# Substitutions in a minibinder modelled against a bacterial pseudouridine synthase domain

## The starting design

The starting design was a 90-residue helical minibinder whose second and third helices lay against the target, a bacterial pseudouridine synthase RsuA/RluA-like domain-containing protein. Every structure and every conclusion about binding presented here came from computational prediction, not measurement.

Target sequence: MKLLSNTTHKEVAVIDDLEARIIYQKNGLLVVDKPFNIPTSGRSLDDDDCLQYWLMQRHGTMVWAVHQLDADTSGVNLFVTEKRLVSIYKKALEDHNSVKEYLAIVHGNPTWNQCEEFGAIGKIDQRSLGITPDGKSAHSQFTVTKKGPEHSLVTVNIFTGRTHQIRIHLSHLGHPIVGEEWYCNPPCNRHPRQALHCHMVHLPQMEQTFIAPLATDLKRLADELQL

Starting binder sequence: DDDDDDFEVSKEDVKKLFEKFLEIVEKARESGGSSSSEKEELKAAFLELMRALLLLQMQVIDDDDDDDDEIYDLLEYIFEEAFKALQKFQ

The predicted pose of the binder on its target:
């Protein structure tokens, strides 16, 4: 059975082998290593493709997204195939004991080895997000795990999941992500997408850990940047 | 981008698109369903329905204060029926 293509207006990621991207599939939980250049779910009536839609066609029934990754963020992405599991897994992902660990390649070498950022995130004008006092509370923890000549590899743990949170927080700290389009001035074109990857999700309530190895394009970038 | 508040879809919107899709299915069934223009119209209606369905799902799940299990049941039903109907014409 051929899957329906949603569009010819934009270049959209081709998911050549969706089965190879499935990390885990059991007891109504479906965990995928999301490629970049595809959103998790639809965001408007103009969205032509998303990972959720591909999974629904594969599964033949509804598949529910329980959290979101940005379209150009790769890595661990959780879905459930039973509606009763939606609130269970949303609550598990929001639990402060759960680990949501990302890898980011950033510009520069921070003066800190570890840093926490709490800047609340909200709209700062009609089309832009940023740190603003009346935004939604946010919490990111950054650890520099390797330094190169002009770039660093940073491990990120998030305790909230606000839109573009890691991207906004790192730019505020003066270390925007390589390939950052929106929160870097001028926009960074050293990589065709932000170098951000959801590497690990650990849910202690279920005693389960899901890992997506660093995406191939980011492994290559790290090598080029001597990381 | 963040579109939760910029554009909202109601369950009535999704129901209307489902009804539109079913009308197109019935037309295709009555004509024998062999013309390529009928198949393209059916695919376009299906995709329009799916975009609205997925947007409503995201609104319901992201909003946390929506406890209407009826919406989850509706979305399951609509997808399963629309997908089955589409499969018969491919």
């Amino acid at each position: 059975m051929k899957l329906l293509s949603n569009t010819t207006h934009k270049e959209v990621a081709v998911i050549d082998d969706l089965e190879a991207r499935i990390i885990y599939q059991k007891n109504g939980l479906l965990v995928v290593d999301k490629p970049f250049n595809i959103p998790t779910s639809g965001r408007s009536l103009d969205d032509d493709d998303c990972l959720q839609y591909w999974l629904m066609q594969r599964h033949g029934t509804m598949v529910w997204a329980v959290h979101q990754l940005d379209a150009d963020t790769s890595g661990v992405n959780l879905f459930v195939t039973e509606k009763r599991l939606v609130s269970i897994y949303k609550k598990a992902l929001e639990d402060h004991n759960s680990v949501k660990e990302y890898l980011a390649i950033v510009h520069g070498n921070p003066t800190w080895n570890q840093c926490e950022e709490f800047g609340a995130i909200g709209k700062i004008d009609q089309r832009s997000l940023g740190i603003t006092p009346d935004g939604k509370s946010a919490h990111s923890q950054f650890t520099v795990t390797k330094k190169g000549p002009e770039h660093s590899l940073v491990t990120v743990n998030i305790f909230t999941g606000r839109t573009h949170q890691i991207r906004i927080h790192l730019s505020h700290l003066g270390h925007p992500i390589v390939g950052e389009e929106w929160y870097c001035n001028p926009p960074c074109n050293r990589h065709p997408r932000q170098a951000l990857h959801c590497h690990m999700v650990h849910l202690p309530q279920m005693e389960q850990t899901f890992i997506a190895p660093l995406a191939t394009d980011l492994k290559r970038l790290a090598d080029e940047l001597q990381l | 981008d963040d579109d939760d508040d910029d554009f909202e879809v109601s369950k009535e919107d999704v129901k209307k698109l489902f009804e539109k899709f079913l009308e197109i299915v019935e037309k295709a069934r009555e004509s024998g369903g062999s013309s390529s223009s009928e198949k393209e119209e059916l695919k376009a209606a299906f995709l329009e329905l799916m975009r609205a369905l997925l947007l409503l799902q995201m609104q319901v799940i992201d909003d946390d204060d929506d406890d209407d299990d009826e919406i989850y049941d509706l979305l399951e039903y609509i997808f399963e029926e629309a997908f089955k109907a589409l499969q018969k014409f491919q």

On binder helix 2, Met50 and Leu54 rested against target Tyr53, binder Gln57 hydrogen-bonded to target Gln52, and binder Ile61 reached target Trp64, Val86 and Lys90. On helix 3, binder Phe79 lay across target Met56, Gly60, Thr61 and Met62, while binder Leu75 met target Trp64. Binder Asp73 and Glu76 formed salt bridges with target Lys83. Each variant was compared with its parent, the best design up to that point.

## p.Asp2Glu + p.Gln87Gly

In the predictions, the p.Asp2Glu + p.Gln87Gly mutant looked much like its parent, which was retained. Binder Asp2 had only grazed target Arg43, and the longer glutamate found no stable partner. Glycine removed the contact between binder position 87 and target Met1, apparently at little cost.

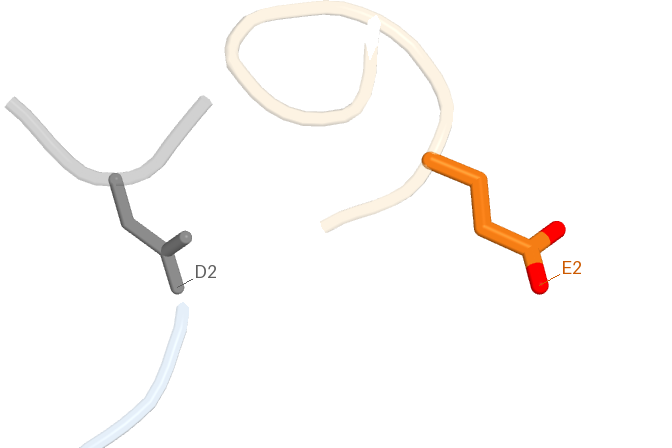
The p.Asp2Glu site with the old binder overlaid on the new pose, showing the old side chain in gray and the new in orange, with no target residue (otherwise blue) near enough to draw. In every panel, a dashed line is a polar contact in that particular model; a bond that most other predictions lack is treated as absent in the text.

## p.Asp3Phe + p.Glu80Gln

The binder with p.Asp3Phe + p.Glu80Gln was predicted to match the parent and was set aside. Neither side chain at binder position 3 engaged the target consistently. Binder Glu80 had rested on target Thr61, whereas the neutral glutamine only brushed it and Gly60. Binder Leu47 and Ile61 also lost contacts, without evident penalty.

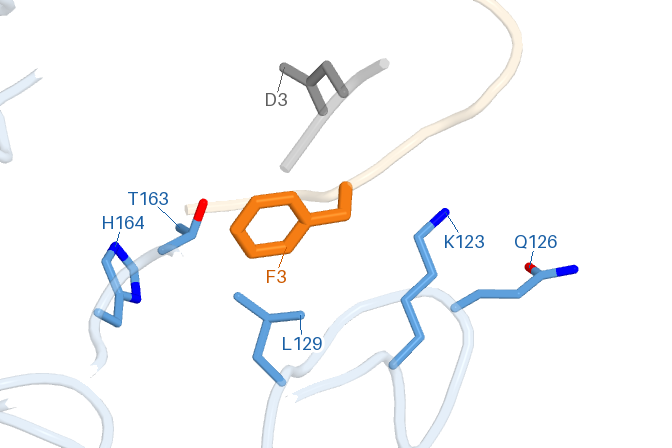
Overlay at p.Asp3Phe, with target Lys123, Gln126, Leu129, Thr163 and His164.

## p.Lys16Glu + p.Gln87Leu

The pair p.Lys16Glu + p.Gln87Leu emerged as probably indistinguishable from the parent in predicted binding, and the parent stood. The charge reversal on binder helix 1 lay outside the interface. Leucine, like glycine before it, gave up the contact of binder Gln87 with target Met1. The salt bridge from binder Glu76 to target Lys83 also lapsed, suggesting that it was dispensable.

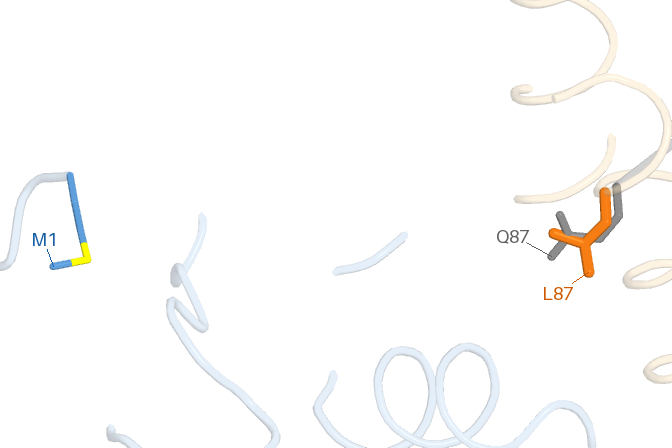
The p.Gln87Leu site beside target Met1.

## p.Leu54Phe + p.Phe79Arg

In essence, p.Leu54Phe + p.Phe79Arg pushed predicted binding sharply downward and was rejected. Binder Leu54 had fitted against target Gln52, Tyr53 and Met56, and binder Phe79 had covered the adjoining surface. The variant could not be placed reliably. Crowding by the new ring or a charge on a largely nonpolar patch could each have been responsible.

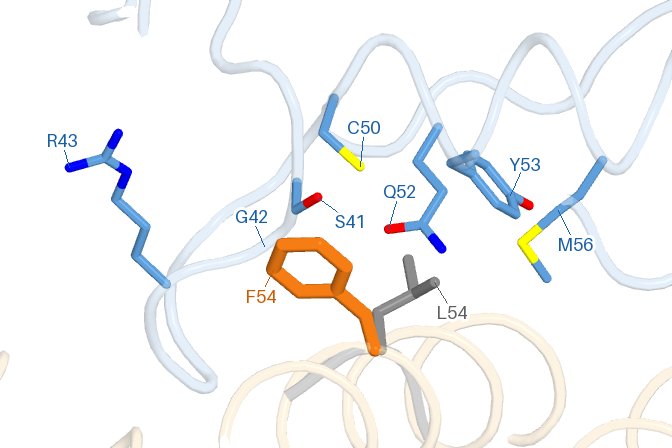
The p.Leu54Phe substitution placed on the parent's pose, with target Ser41, Gln52, Tyr53 and Met56.

## p.Met50Arg + p.Phe79Asp

With p.Met50Arg + p.Phe79Asp present, the binder's hold was expected to loosen greatly, and the pair was discarded. In a shifted pose, binder Arg50 kept methionine's contact with target Tyr53, reached Met56 and hydrogen-bonded to the Gly60 backbone. Binder Asp79 touched only target Met62, bonding to its backbone. The new hydrogen bonds seemingly could not replace the broad coverage of an aromatic ring.

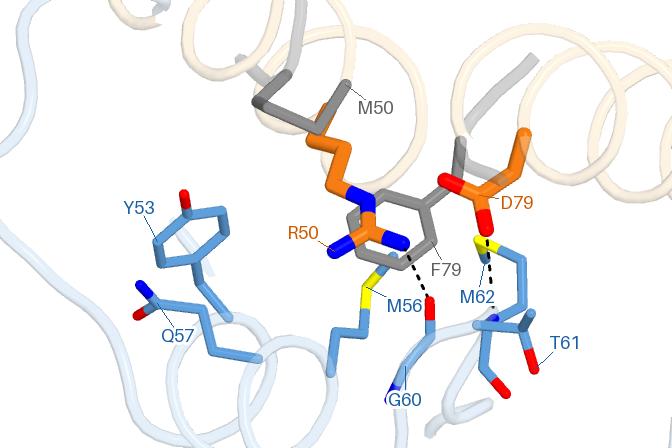
The p.Met50Arg and p.Phe79Asp sites, with target Tyr53, Met56, Gly60, Thr61 and Met62.

## p.Phe7Arg + p.Phe79Gln

The p.Phe7Arg + p.Phe79Gln mutant looked like a large step backward in the predictions and was dropped. Binder Phe7, in the N-terminal loop, had leaned on target Leu45, and binder Phe79 on the patch around target Met56. No dependable binding mode emerged. Glutamine is uncharged, so the recurring difficulty at position 79 may have extended to polarity or loss of the ring.

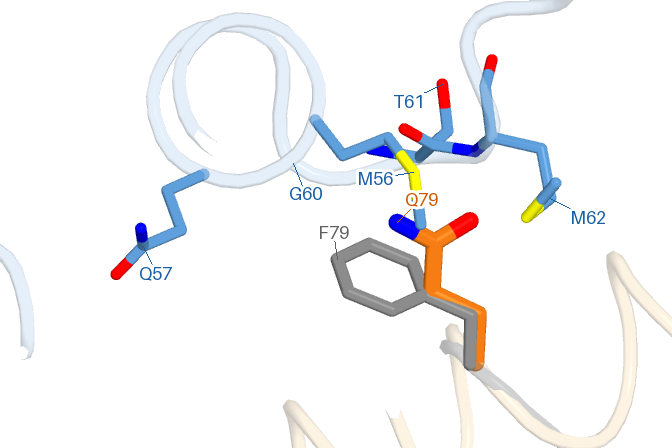
The p.Phe79Gln substitution placed on the parent's pose, with target Met56, Gly60, Thr61 and Met62.

## p.Phe7Met + p.Phe79Glu

The binder with p.Phe7Met + p.Phe79Glu was predicted to fall far short of the parent, which remained in place. Its position on the target was again uncertain. Methionine preserved hydrophobic character where binder Phe7 had met target Leu45, making the carboxylate facing the target's methionines the likelier cause, although the effects were not separated.

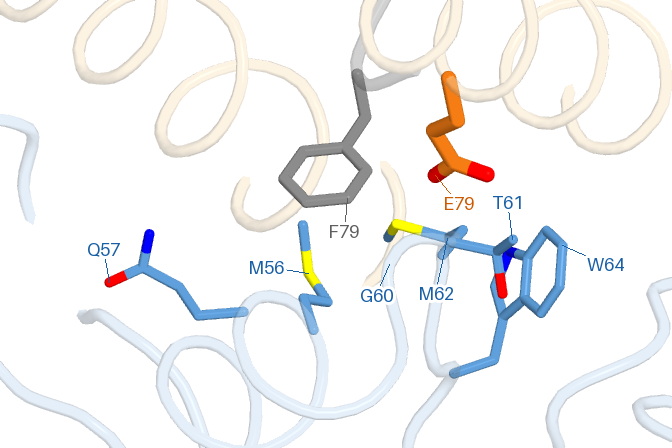
The p.Phe79Glu site, with target Met56, Thr61, Met62 and Trp64.

## p.Asp73Asn + p.Leu75Arg

The pair p.Asp73Asn + p.Leu75Arg emerged as probably far looser than the parent in predicted binding and was not kept. The binder adopted a different pose. Its Asn73 lacked the former salt bridge to target Lys83, and its Arg75 bonded to the backbone of target Gly42, whereas leucine had lain against Trp64. Losing either the charge pair or the hydrophobic contact may have dislodged helix 3.

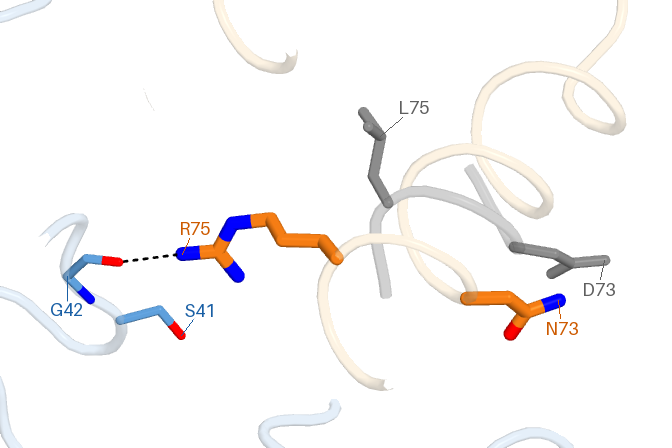
Overlay at p.Asp73Asn and p.Leu75Arg, with target Ser41 and Gly42.

## p.Val25Ala + p.Leu54Ile

Taken together, p.Val25Ala + p.Leu54Ile pushed predicted binding upward, and this variant became the parent. Binder Ile54 kept leucine's contacts with target Gln52, Tyr53 and Met56 and added Ser41, although binder Leu53 left target Met62 and binder Ile61 left target Trp64. The β-branched isomer plausibly fitted this site better. Binder position 25 had no consistent target contact in either form, but an indirect contribution could not be excluded.

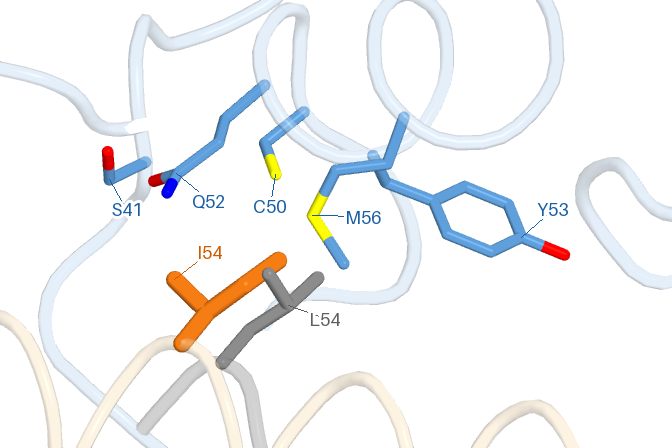
The p.Leu54Ile site, with target Ser41, Cys50, Gln52, Tyr53 and Met56.

## p.Asp2Pro + p.Ala52Leu

With p.Asp2Pro + p.Ala52Leu present, the binder's grip was expected to stay about the same, so neither was adopted. Binder Pro2 settled on target Arg127, Ser128 and Leu129, where aspartate had found no partner. Binder Leu52 skimmed target Leu3 and Leu45, little more than alanine had done. The new contacts of the presumably flexible terminus brought no apparent benefit.

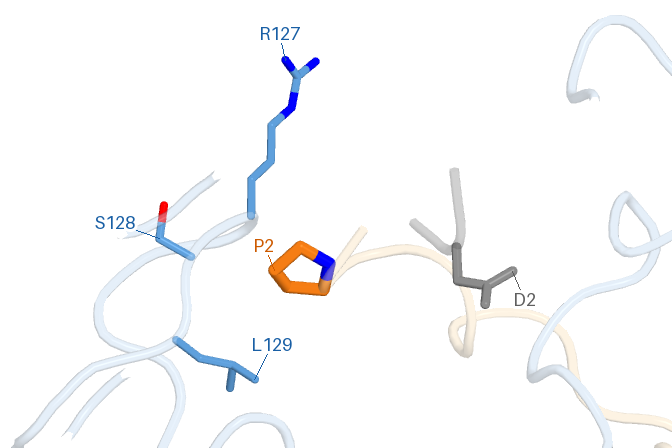
Overlay at p.Asp2Pro, with target Arg127, Ser128 and Leu129.

## p.Asp4Glu + p.Lys43Arg

The p.Asp4Glu + p.Lys43Arg mutant looked level with the parent in the predictions and was left behind. Both substitutions conserved charge at binder positions then out of contact. Binder Glu4 came only within fleeting reach of target Arg43, and the binder's own Arg43 remained unengaged.

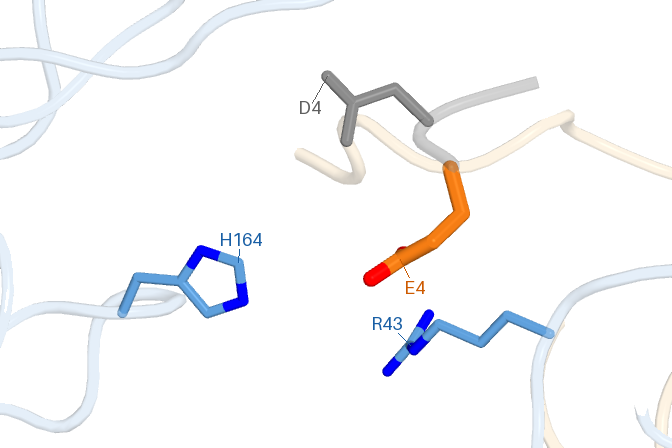
Overlay at p.Asp4Glu, with target Arg43 and His164.

## p.Phe46Tyr + p.Glu48Arg

The binder with p.Phe46Tyr + p.Glu48Arg was predicted to outbind the parent and replaced it. Binder Phe46 had by then only grazed target Tyr53; tyrosine lay against target Met1, Tyr53 and Gln57 and hydrogen-bonded to the last. Binder Glu48 had been unengaged, whereas arginine ran along target Leu45 and formed a salt bridge with Asp46. A positive charge suits that loop, where target Asp46 to Asp49 are all acidic, but either substitution could have supplied the gain.

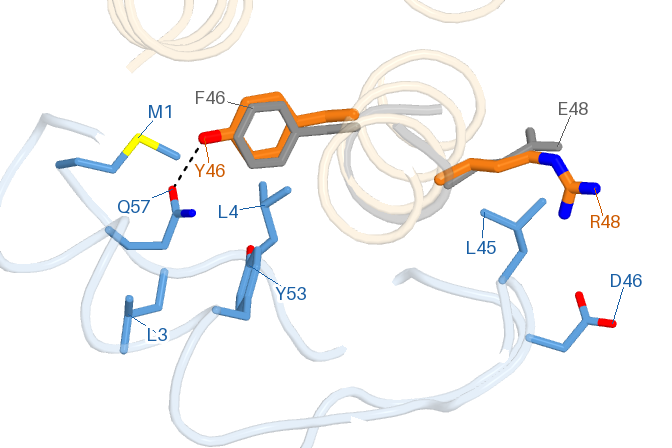
The p.Phe46Tyr and p.Glu48Arg sites, with target Met1, Leu45, Asp46, Tyr53 and Gln57.

## p.Tyr46Arg + p.Arg48Phe

The pair p.Tyr46Arg + p.Arg48Phe emerged as probably looser than the parent in predicted binding and was rejected. Binder Arg46 still hydrogen-bonded to target Gln57 but lacked the ring's contacts with target Met1 and Tyr53. Binder Phe48 exchanged target Leu45 and the Asp46 salt bridge for Leu3, and the pose shifted. The ring and the charge thus appeared better suited to their previous positions.

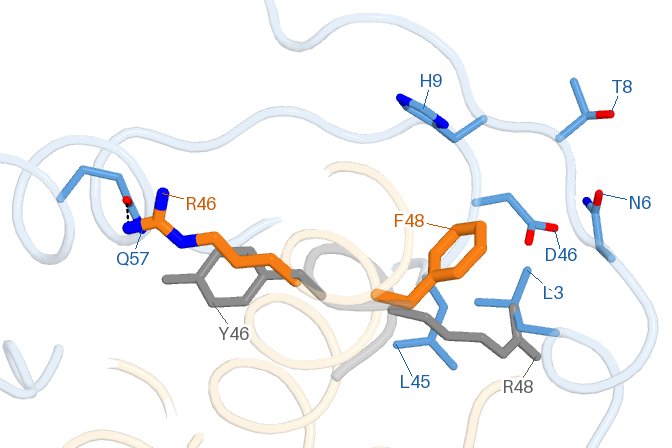
The p.Tyr46Arg and p.Arg48Phe sites, with target Leu3, Leu45, Asp46 and Gln57.

## p.Asp62Lys + p.Gln90Leu

In essence, p.Asp62Lys + p.Gln90Leu moved predicted binding in neither direction, and the parent was kept. Binder Asp62 had only brushed target Lys90, so reversing its charge sacrificed little. The binder's C-terminal residue had no lasting target contact as glutamine or leucine.

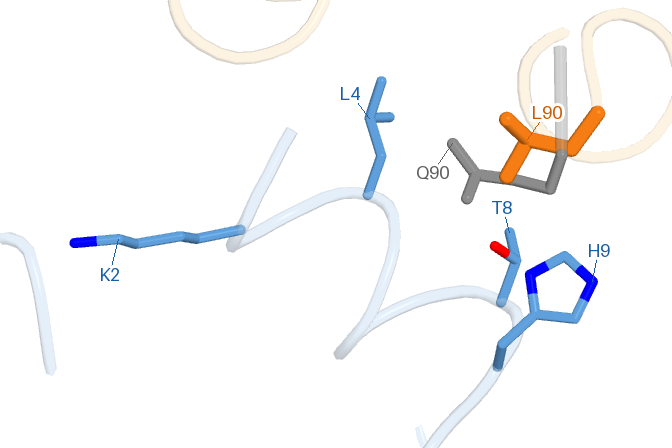
The p.Gln90Leu site, with target Lys2, Leu4, Thr8 and His9.

## p.Asp6Val + p.Ile61Asn

With p.Asp6Val + p.Ile61Asn present, the binder's hold was expected to remain comparable, and the parent stood. Binder position 6 traded a marginal contact with target Lys123 for one with Arg43. Binder Asn61 lost isoleucine's contacts with target Val66, Val86 and Lys90. A new backbone hydrogen bond from binder Phe7 to target Arg43 may have compensated, but the contacts did not fully explain this tolerance.

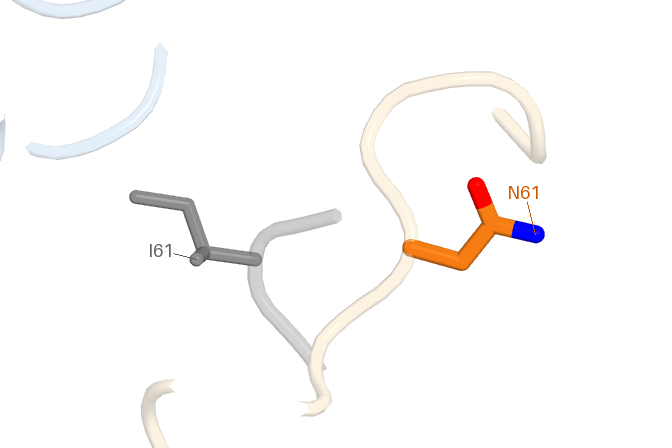
Overlay at p.Ile61Asn, with no target residue near enough to draw.

## p.Phe7Val + p.Leu47Arg

The p.Phe7Val + p.Leu47Arg mutant looked equivalent to the parent in the predictions and was not adopted. Binder Val7 only skimmed target Arg43 and Leu45, while binder Asp6 gained a salt bridge to target Arg43. Binder Arg47 preserved leucine's contact with target Tyr53, presumably through its aliphatic stem. Binder Phe7 therefore seemed replaceable, pointing further to position 79 in the earlier losses.

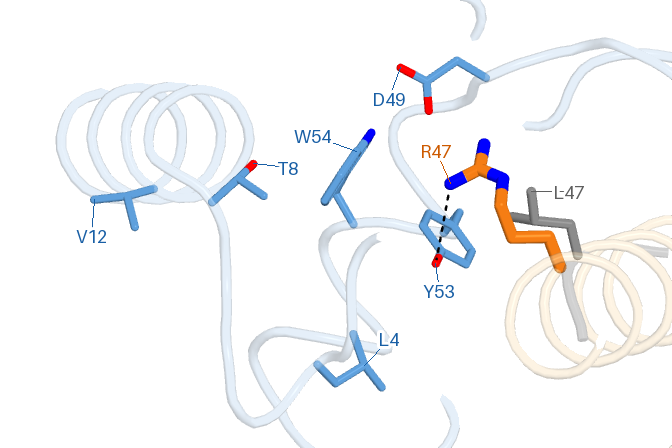
The p.Leu47Arg site, with target Leu4, Asp49, Tyr53 and Trp54.

## p.Gln57Leu + p.Phe79Tyr

The binder with p.Gln57Leu + p.Phe79Tyr was predicted to underperform the parent and was discarded. Binder Leu57 still touched target Trp64 but could not reproduce glutamine's hydrogen bonds to target Gln52 and the Ala65 backbone. Binder Tyr79 kept most of phenylalanine's contacts and bonded to target Gln57 and the Met56 backbone. The pose shifted, separating binder Arg48 from target Asp46 and binder Leu75 from target Trp64. Either the lost hydrogen bonds or the added hydroxyl could have caused this.

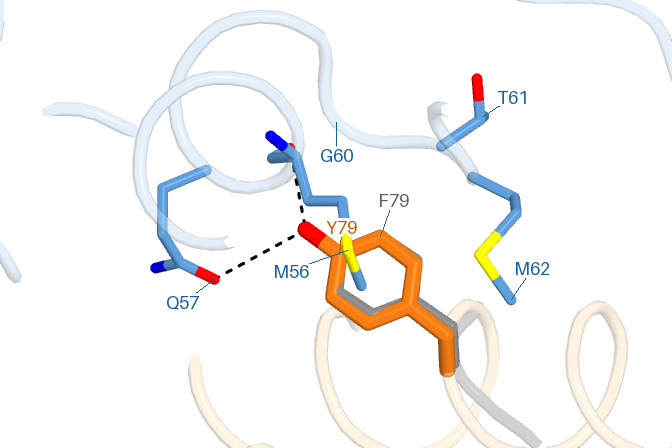
The p.Phe79Tyr site, with target Met56, Gln57, Gly60, Thr61 and Met62.

## p.Asp5Gly + p.Lys43Arg

The pair p.Asp5Gly + p.Lys43Arg emerged as probably indistinguishable from the parent in predicted binding and was not retained. Neither original residue had a persistent target contact. Binder Gly5 merely approached target Ser44, and binder Arg43 grazed target Glu11 without forming a stable salt bridge.

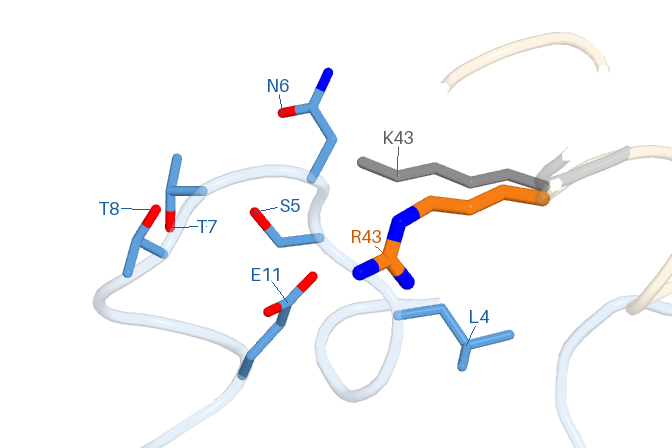
The p.Lys43Arg site, with target Leu4, Asn6, Thr8 and Glu11.

## The final design

The best design carried p.Val25Ala + p.Phe46Tyr + p.Glu48Arg + p.Leu54Ile. It was predicted to bind far better than the starting design, and its interface was modelled with confidence.

Final binder sequence: DDDDDDFEVSKEDVKKLFEKFLEIAEKARESGGSSSSEKEELKAAYLRLMRALILLQMQVIDDDDDDDDEIYDLLEYIFEEAFKALQKFQ

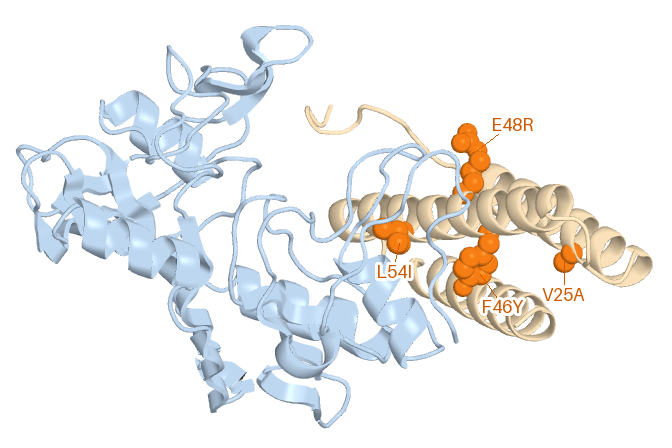
The final complex, with the target in pale blue, the binder in pale orange and side chains differing from the start as orange spheres.

Because substitutions always came in pairs, individual preferences remained inferences. The predictions favored a hydrophobic centre, with binder Phe79 covering target Met56 to Met62, binder Ile54 against target Ser41, Tyr53 and Met56, and binder Leu75 on target Trp64. Around it, they favored side chains combining packing with polar bonding: binder Tyr46 at target Tyr53 and Gln57, binder Arg48 at target Leu45 and Asp46, and binder Gln57 at target Gln52 and Ala65. Binder Asp73 supplied an acidic partner for target Lys83.

Changes to the binder's termini, or to its positions 43, 47 and 61, made little predicted difference. The predictions argued against exchanging the ring at binder position 46 and the charge at 48, and cautioned against arginine at 75 or leucine at 57. Above all, they disfavored a charged or amide side chain in place of binder Phe79.